Biochemist: The target is a cytochrome c domain-containing protein from Deinococcus.

Target sequence: MKRTLPALALLGSSVALAALATTPVFTKAQADAGAKVYKAQCAACHGTKLNNGGAPKLAGPDFMKKWSAPTLDDFYFIMHTTMPQTKPGSLTEKEALNVLAYILQQNSFKPGTKALTLKALKGYHFKK

Starting binder: MNIPEFFQEMVDKPLEKAGGLSEDFRELVYEYAEFVKKPHTEEEEEEKKEEMRKKLEEILEKLQ

All structures and outcomes here are predicted by a model, and none has been checked by experiment. What happens when the binder takes P4F, K13E and L21P?

Structural biologist: That variant is a far poorer predicted binder. In the starting binder, P4 rests against target Q85, K13 has no stable partner, and loop residue L21 lies against target D74 and I78, with a backbone hydrogen bond to D74. The variant cannot be placed reliably on the target, so the cause is unclear.

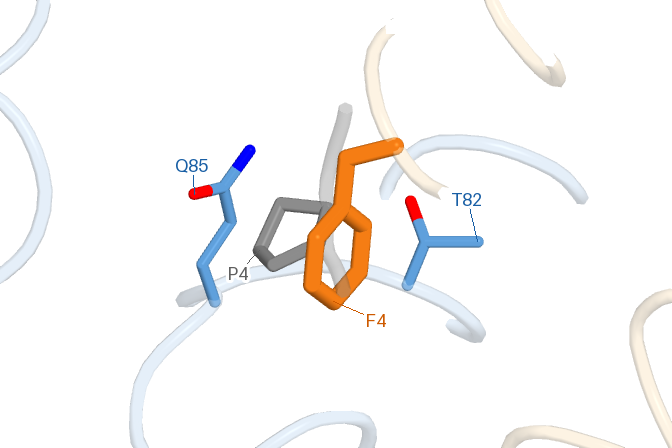
P4F near target T82 and Q85, with the old side chain gray, the new one orange and target residues blue. The close-ups each come from a single predicted structure, whose polar contacts are dashed; the text counts only contacts that most of the models share.

Biochemist: What about N2L, D12Y and L21K?

Structural biologist: They are expected to hurt badly, and no dependable pose emerges. Binder N2 only grazes target Q85, but D12 forms a salt bridge with target K66, which tyrosine cannot replace. Lysine at 21 would also bring charge beside the target's nonpolar I78. Either could be responsible.

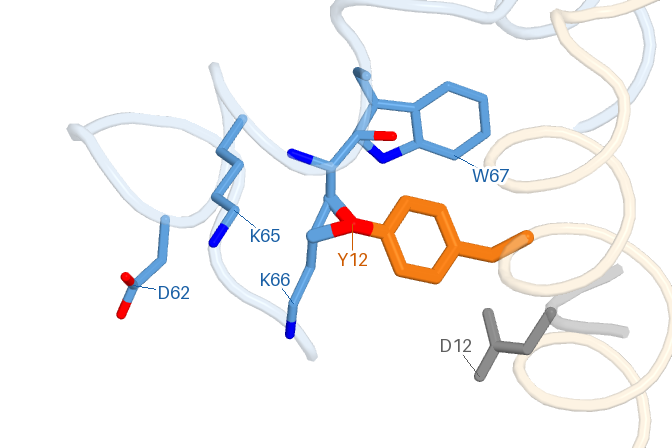
D12Y near target D62, K65, K66 and W67.

Biochemist: And P4F with K13E?

Structural biologist: This pair far outperforms the start in silico and becomes the working design. Binder F4 still meets target Q85, while E13 makes no steady contact. Binder L15 gains target K66, and binder Y32 gains target T82. Phenylalanine may give helix 1 a broader contact surface, though the replacements share the credit. The first variant differs only by L21P, which implicates that proline.

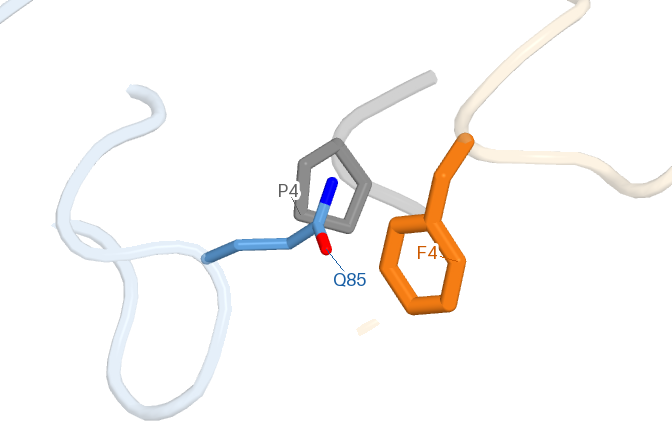
P4F beside target Q85.

Biochemist: Suppose we add Q8W and G19W.

Structural biologist: They are predicted to be severely damaging. Binder Q8 sits against target P56, and loop residue G19 skims target A69, P70 and D74. Tryptophans may be too bulky here, but without a trustworthy pose that remains a guess.

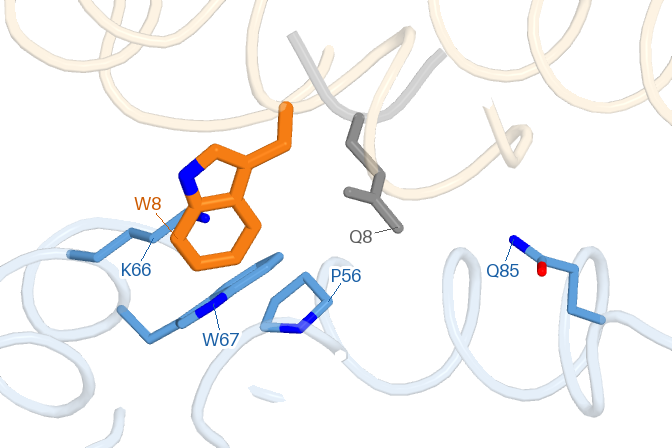
Q8W laid onto the earlier design's pose, near target P56, K66, W67 and Q85.

Biochemist: How do G19V, Y32L and K37M fare?

Structural biologist: The variant underperforms heavily in silico. Binder V19 still only brushes the target loop, M37 keeps target P88 and adds K87, and L32 loses the tyrosine's contact with target T82. That loss may matter, or the binder loop may need glycine's flexibility. Contacts gained elsewhere do not compensate.

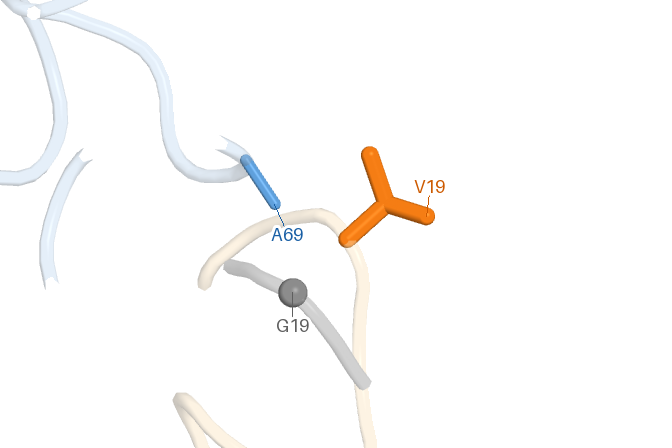
G19V beside target A69.

Biochemist: What do F4P, L21P and Y30R do?

Structural biologist: They are expected to reduce affinity sharply. Binder P4 still meets target Q85, but P21 keeps only target D74, losing I78. On helix 2, R30 retains target F77 without T81. Binder V29 also loses target I78, and Y32 loses target T82, suggesting a looser fit along the target helix.

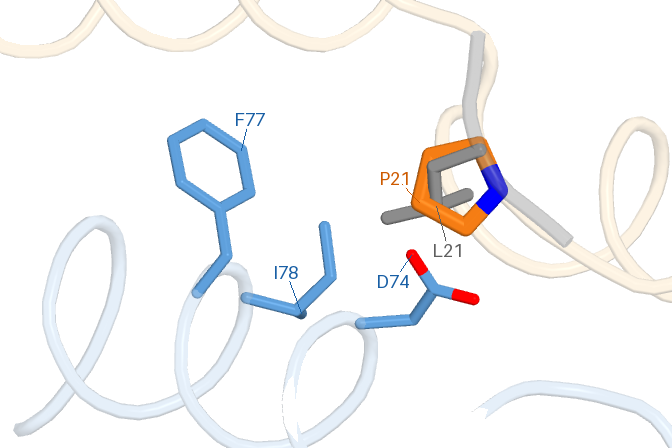
L21P near target D74, F77 and I78.

Biochemist: Consider L15G, V29E and K37S.

Structural biologist: That gives a much poorer predicted binder, with no reliable placement. In the working design, L15 covers target K66, W67 and P70, V29 nestles against target F77, I78 and T81, and K37 meets target P88. Glycine removes a hydrophobic side chain, and glutamate would bury a charge against a greasy patch. Both are plausible causes.

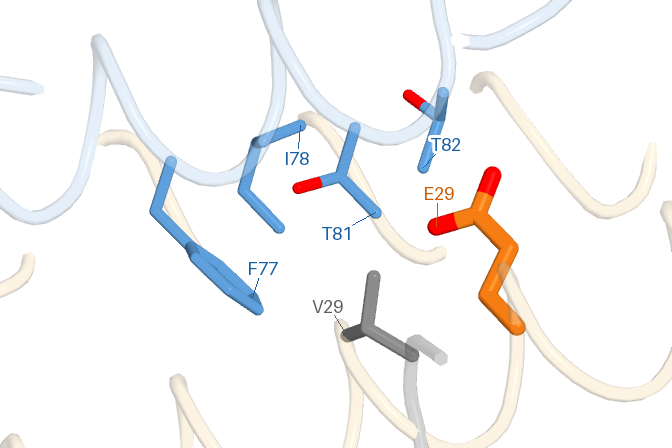
V29E laid onto the earlier design's pose, near target F77, I78, T81 and T82.

Biochemist: And L21K together with K37Y?

Structural biologist: The pair is expected to hurt greatly, and the binding geometry becomes uncertain. Binder L21 normally lies against target D74 and I78, and K37 against target P88. Lysine might seem a match for the aspartate, but it probably suits the neighboring isoleucine poorly. The tyrosine's share cannot be separated.

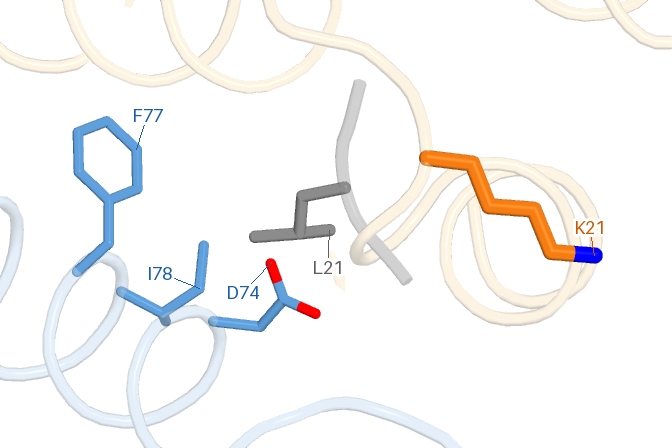
L21K laid onto the earlier design's pose, near target D74, F77 and I78.

Biochemist: What follows from R26E and V36L?

Structural biologist: Predicted affinity falls steeply, and the model finds no convincing complex. Binder R26 forms salt bridges with target D73 and D74 and leans on F77, whereas binder V36 hardly reaches target P88. Glutamate would face those aspartates with a like charge, making repulsion the likelier explanation.

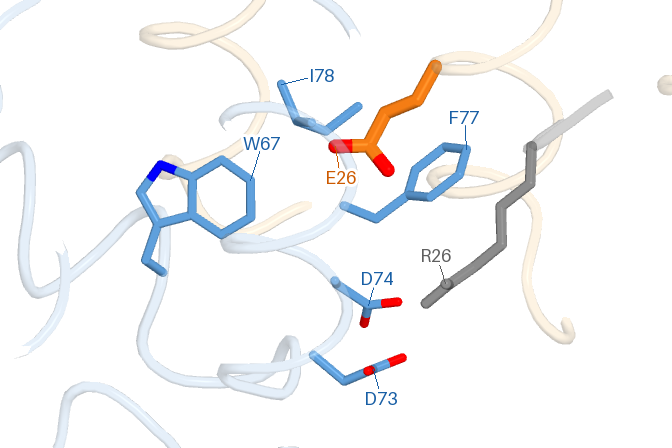
R26E laid onto the earlier design's pose, near target D73, D74 and F77.

Biochemist: How about Q8D, Y30R and K49M?

Structural biologist: Together they are predicted to be advantageous, and all three join the working design. Binder D8 touches target P56 more lightly than glutamine does. R30 keeps target F77 but gives up T81, which binder A33 picks up. Position 49, on helix 3, stays out of the interface. Arginine can interact favorably with an aromatic ring, but the contacts do not single out a cause.

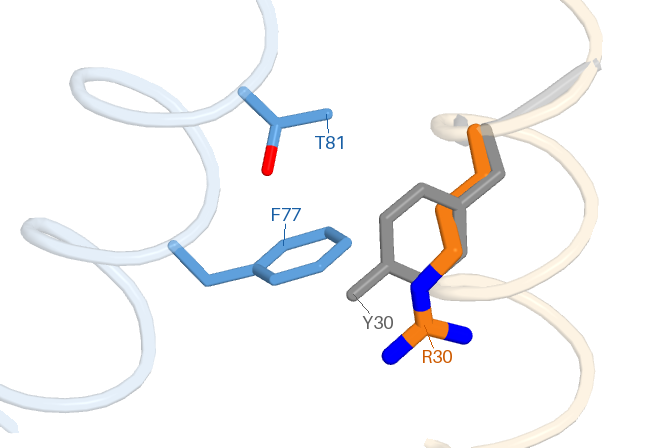
Y30R beside target F77 and T81.

Biochemist: From there, what about N2S and L21P?

Structural biologist: This variant is a much poorer predicted binder. Position 2 has no lasting target contact either way. Binder P21 loses both target I78 and the backbone hydrogen bond to D74, consistent with proline's short reach and missing amide hydrogen. Binder V11 and L15 also let go of target I78 and K66, respectively.

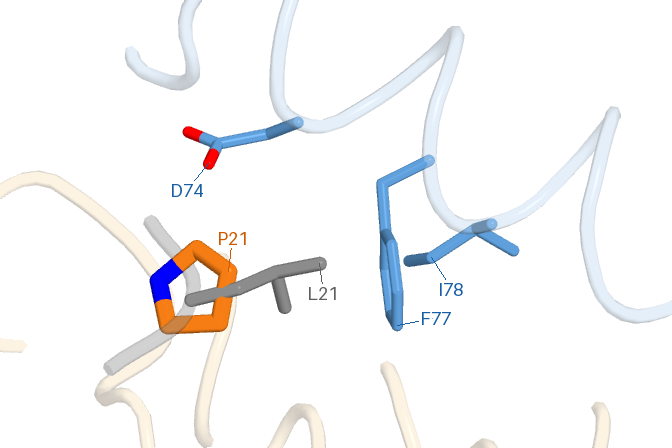
L21P with target D74, F77 and I78.

Biochemist: And E5Q, K17I and L21P?

Structural biologist: They underperform by a wide margin in silico, leaving no credible pose. Binder E5 and K17 have no steady partners on the target, so suspicion falls on replacing L21, which holds target D74 and I78.

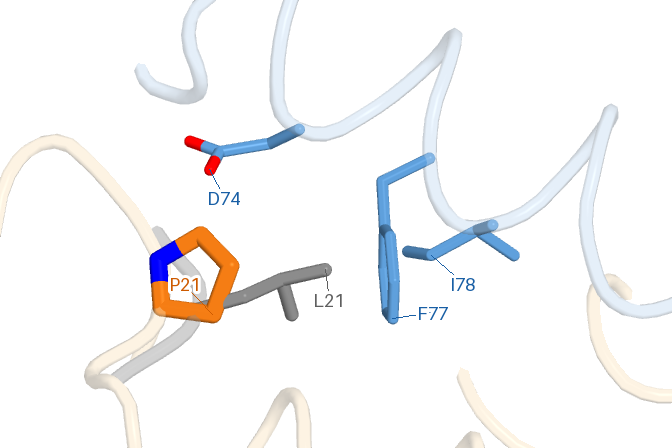
L21P alongside target D74, F77 and I78.

Biochemist: What if L21P comes with H40F and L56F?

Structural biologist: The combination is predicted to be highly damaging. Binder positions 40 and 56 do not engage the target before or after. Proline again gives up target I78 and the hydrogen bond to D74, the likeliest source of the loss.

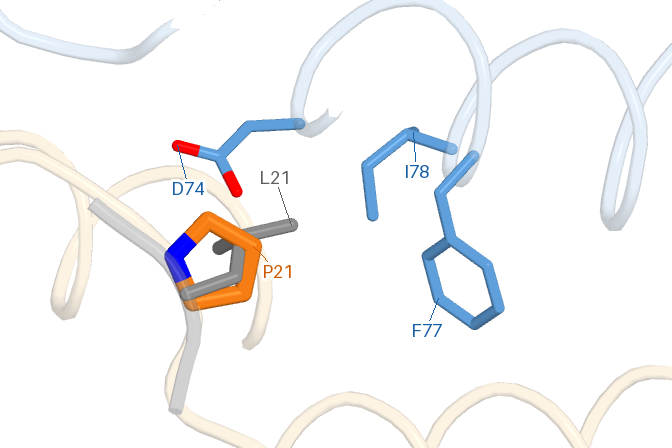
L21P and nearby target D74, F77 and I78.

Biochemist: And L21P with E47A?

Structural biologist: A large reduction in affinity is expected. Binder position 47 remains outside the interface, while P21 sheds the same interactions as before. Binder D8 settles against target P56, and V11 loses target I78. The recurring damage with different companions points to the proline.

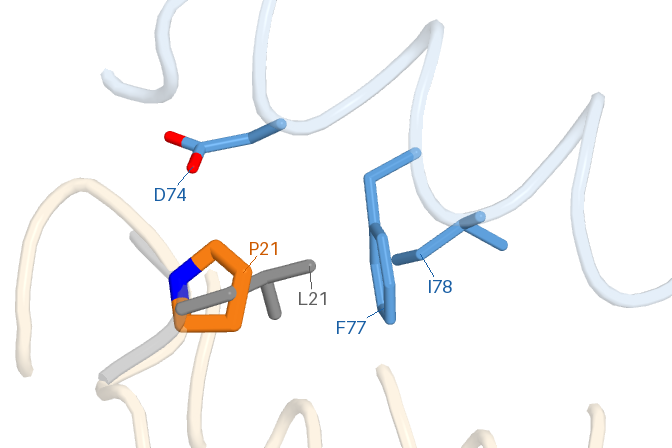
L21P next to target D74, F77 and I78.

Biochemist: What is the effect of D8E and K37A?

Structural biologist: They are predicted to be tolerated, with little change, so the working design stays. The longer binder E8 reaches target P56 more fully, while A37 loses target P88. Either both contacts matter little or their effects cancel.

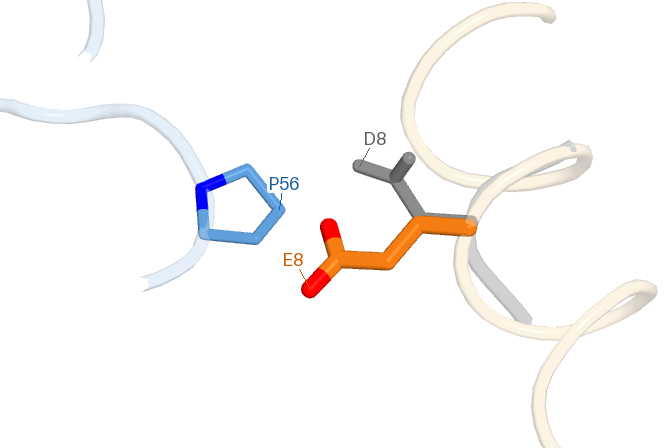
D8E beside target P56.

Biochemist: How do F4H and R30E compare?

Structural biologist: They are expected to hurt, though less severely than the earlier losses. Binder H4 still meets target Q85 and E30 still meets target F77, so the contacts do not explain it. Histidine is more polar than phenylalanine, and glutamate may be a poor partner for an aromatic ring on a helix that already carries aspartates.

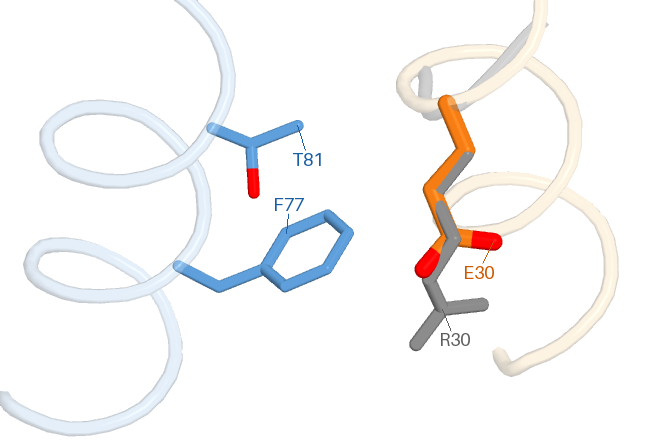
R30E beside target F77 and T81.

Biochemist: Take L15V, G20D and L21Y.

Structural biologist: That variant strongly underperforms in silico. The shorter binder V15 keeps target P70 but loses K66 and W67. Binder G20 skims target P70 and D74, whereas D20 brushes only D74, bringing like charges together. Y21 preserves the leucine's interactions and adds target W67, while binder V11 loses target I78. The damage could therefore come from positions 15 and 20, although the tyrosine is not cleared.

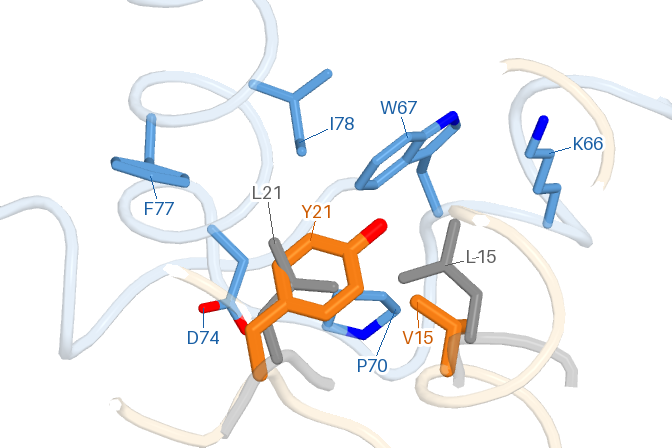
L21Y and L15V among target K66, W67, P70, D74, F77 and I78.

Biochemist: What about N2T, F6L and K37A?

Structural biologist: Predicted binding is essentially unchanged, and the replacements are not kept. Binder positions 2 and 6 have no steady target contact, and A37 now only grazes target P88, again suggesting that the lysine is dispensable. Binder V11 loses target I78 here too, so that loss alone probably does not explain the earlier setbacks.

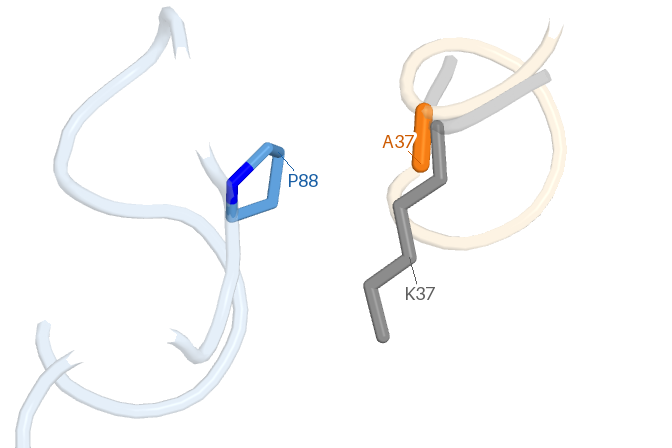
K37A beside target P88.

Biochemist: And F4L with F7W?

Structural biologist: These are expected to reduce affinity substantially. Binder position 4 shifts from target Q85 to A55 and P56. Position 7 leaves target T82 for P56, W67, I78 and M83, and binder Y32 also loses T82. The tryptophan touches more residues, but its bulk may displace helix 1 from a better fit.

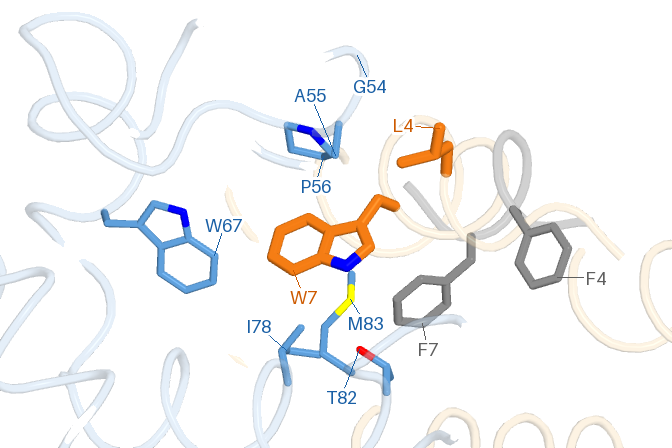
F7W and F4L among target A55, P56, W67, I78, T82 and M83.

Biochemist: Which design comes out best overall?

Structural biologist: The one carrying P4F, Q8D, K13E, Y30R and K49M. It is a far better predicted binder than the start, and its interface is modelled with confidence.

Final binder: MNIFEFFDEMVDEPLEKAGGLSEDFRELVREYAEFVKKPHTEEEEEEKMEEMRKKLEEILEKLQ

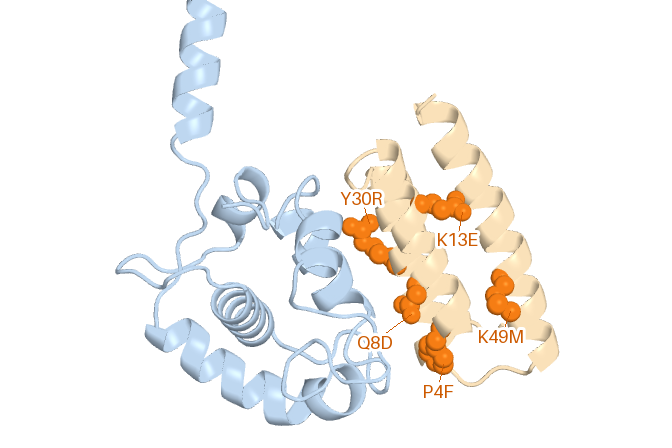
The final complex, with the target pale blue, the binder pale orange and side chains that differ from the start as orange spheres.

Biochemist: So what does this target want from a binder?

Structural biologist: The predictions favor nonpolar cover for target W67, P70, F77 and I78, supplied by binder L15, L21 and V29, with V11 alongside. Leucine at 21 has the clearest support, combining contact to target I78 with a backbone hydrogen bond to D74. Complementary charges flank this patch, with binder R26 facing target D73 and D74, and binder D12 facing target K66.

The favored design also sets aromatic F4 against target Q85, aromatic F7 and Y32 against target T82, R30 against target F77 and small A33 against target T81. Binder position 37 appears forgiving.

The predictions argue most clearly against proline at binder position 21. With less certainty, because the replacements come in groups, they disfavor lysine there, acidic residues at 20, 26, 29 or 30, losing the acid at 12, shortening 15, and extra bulk at 7, 8 or 19.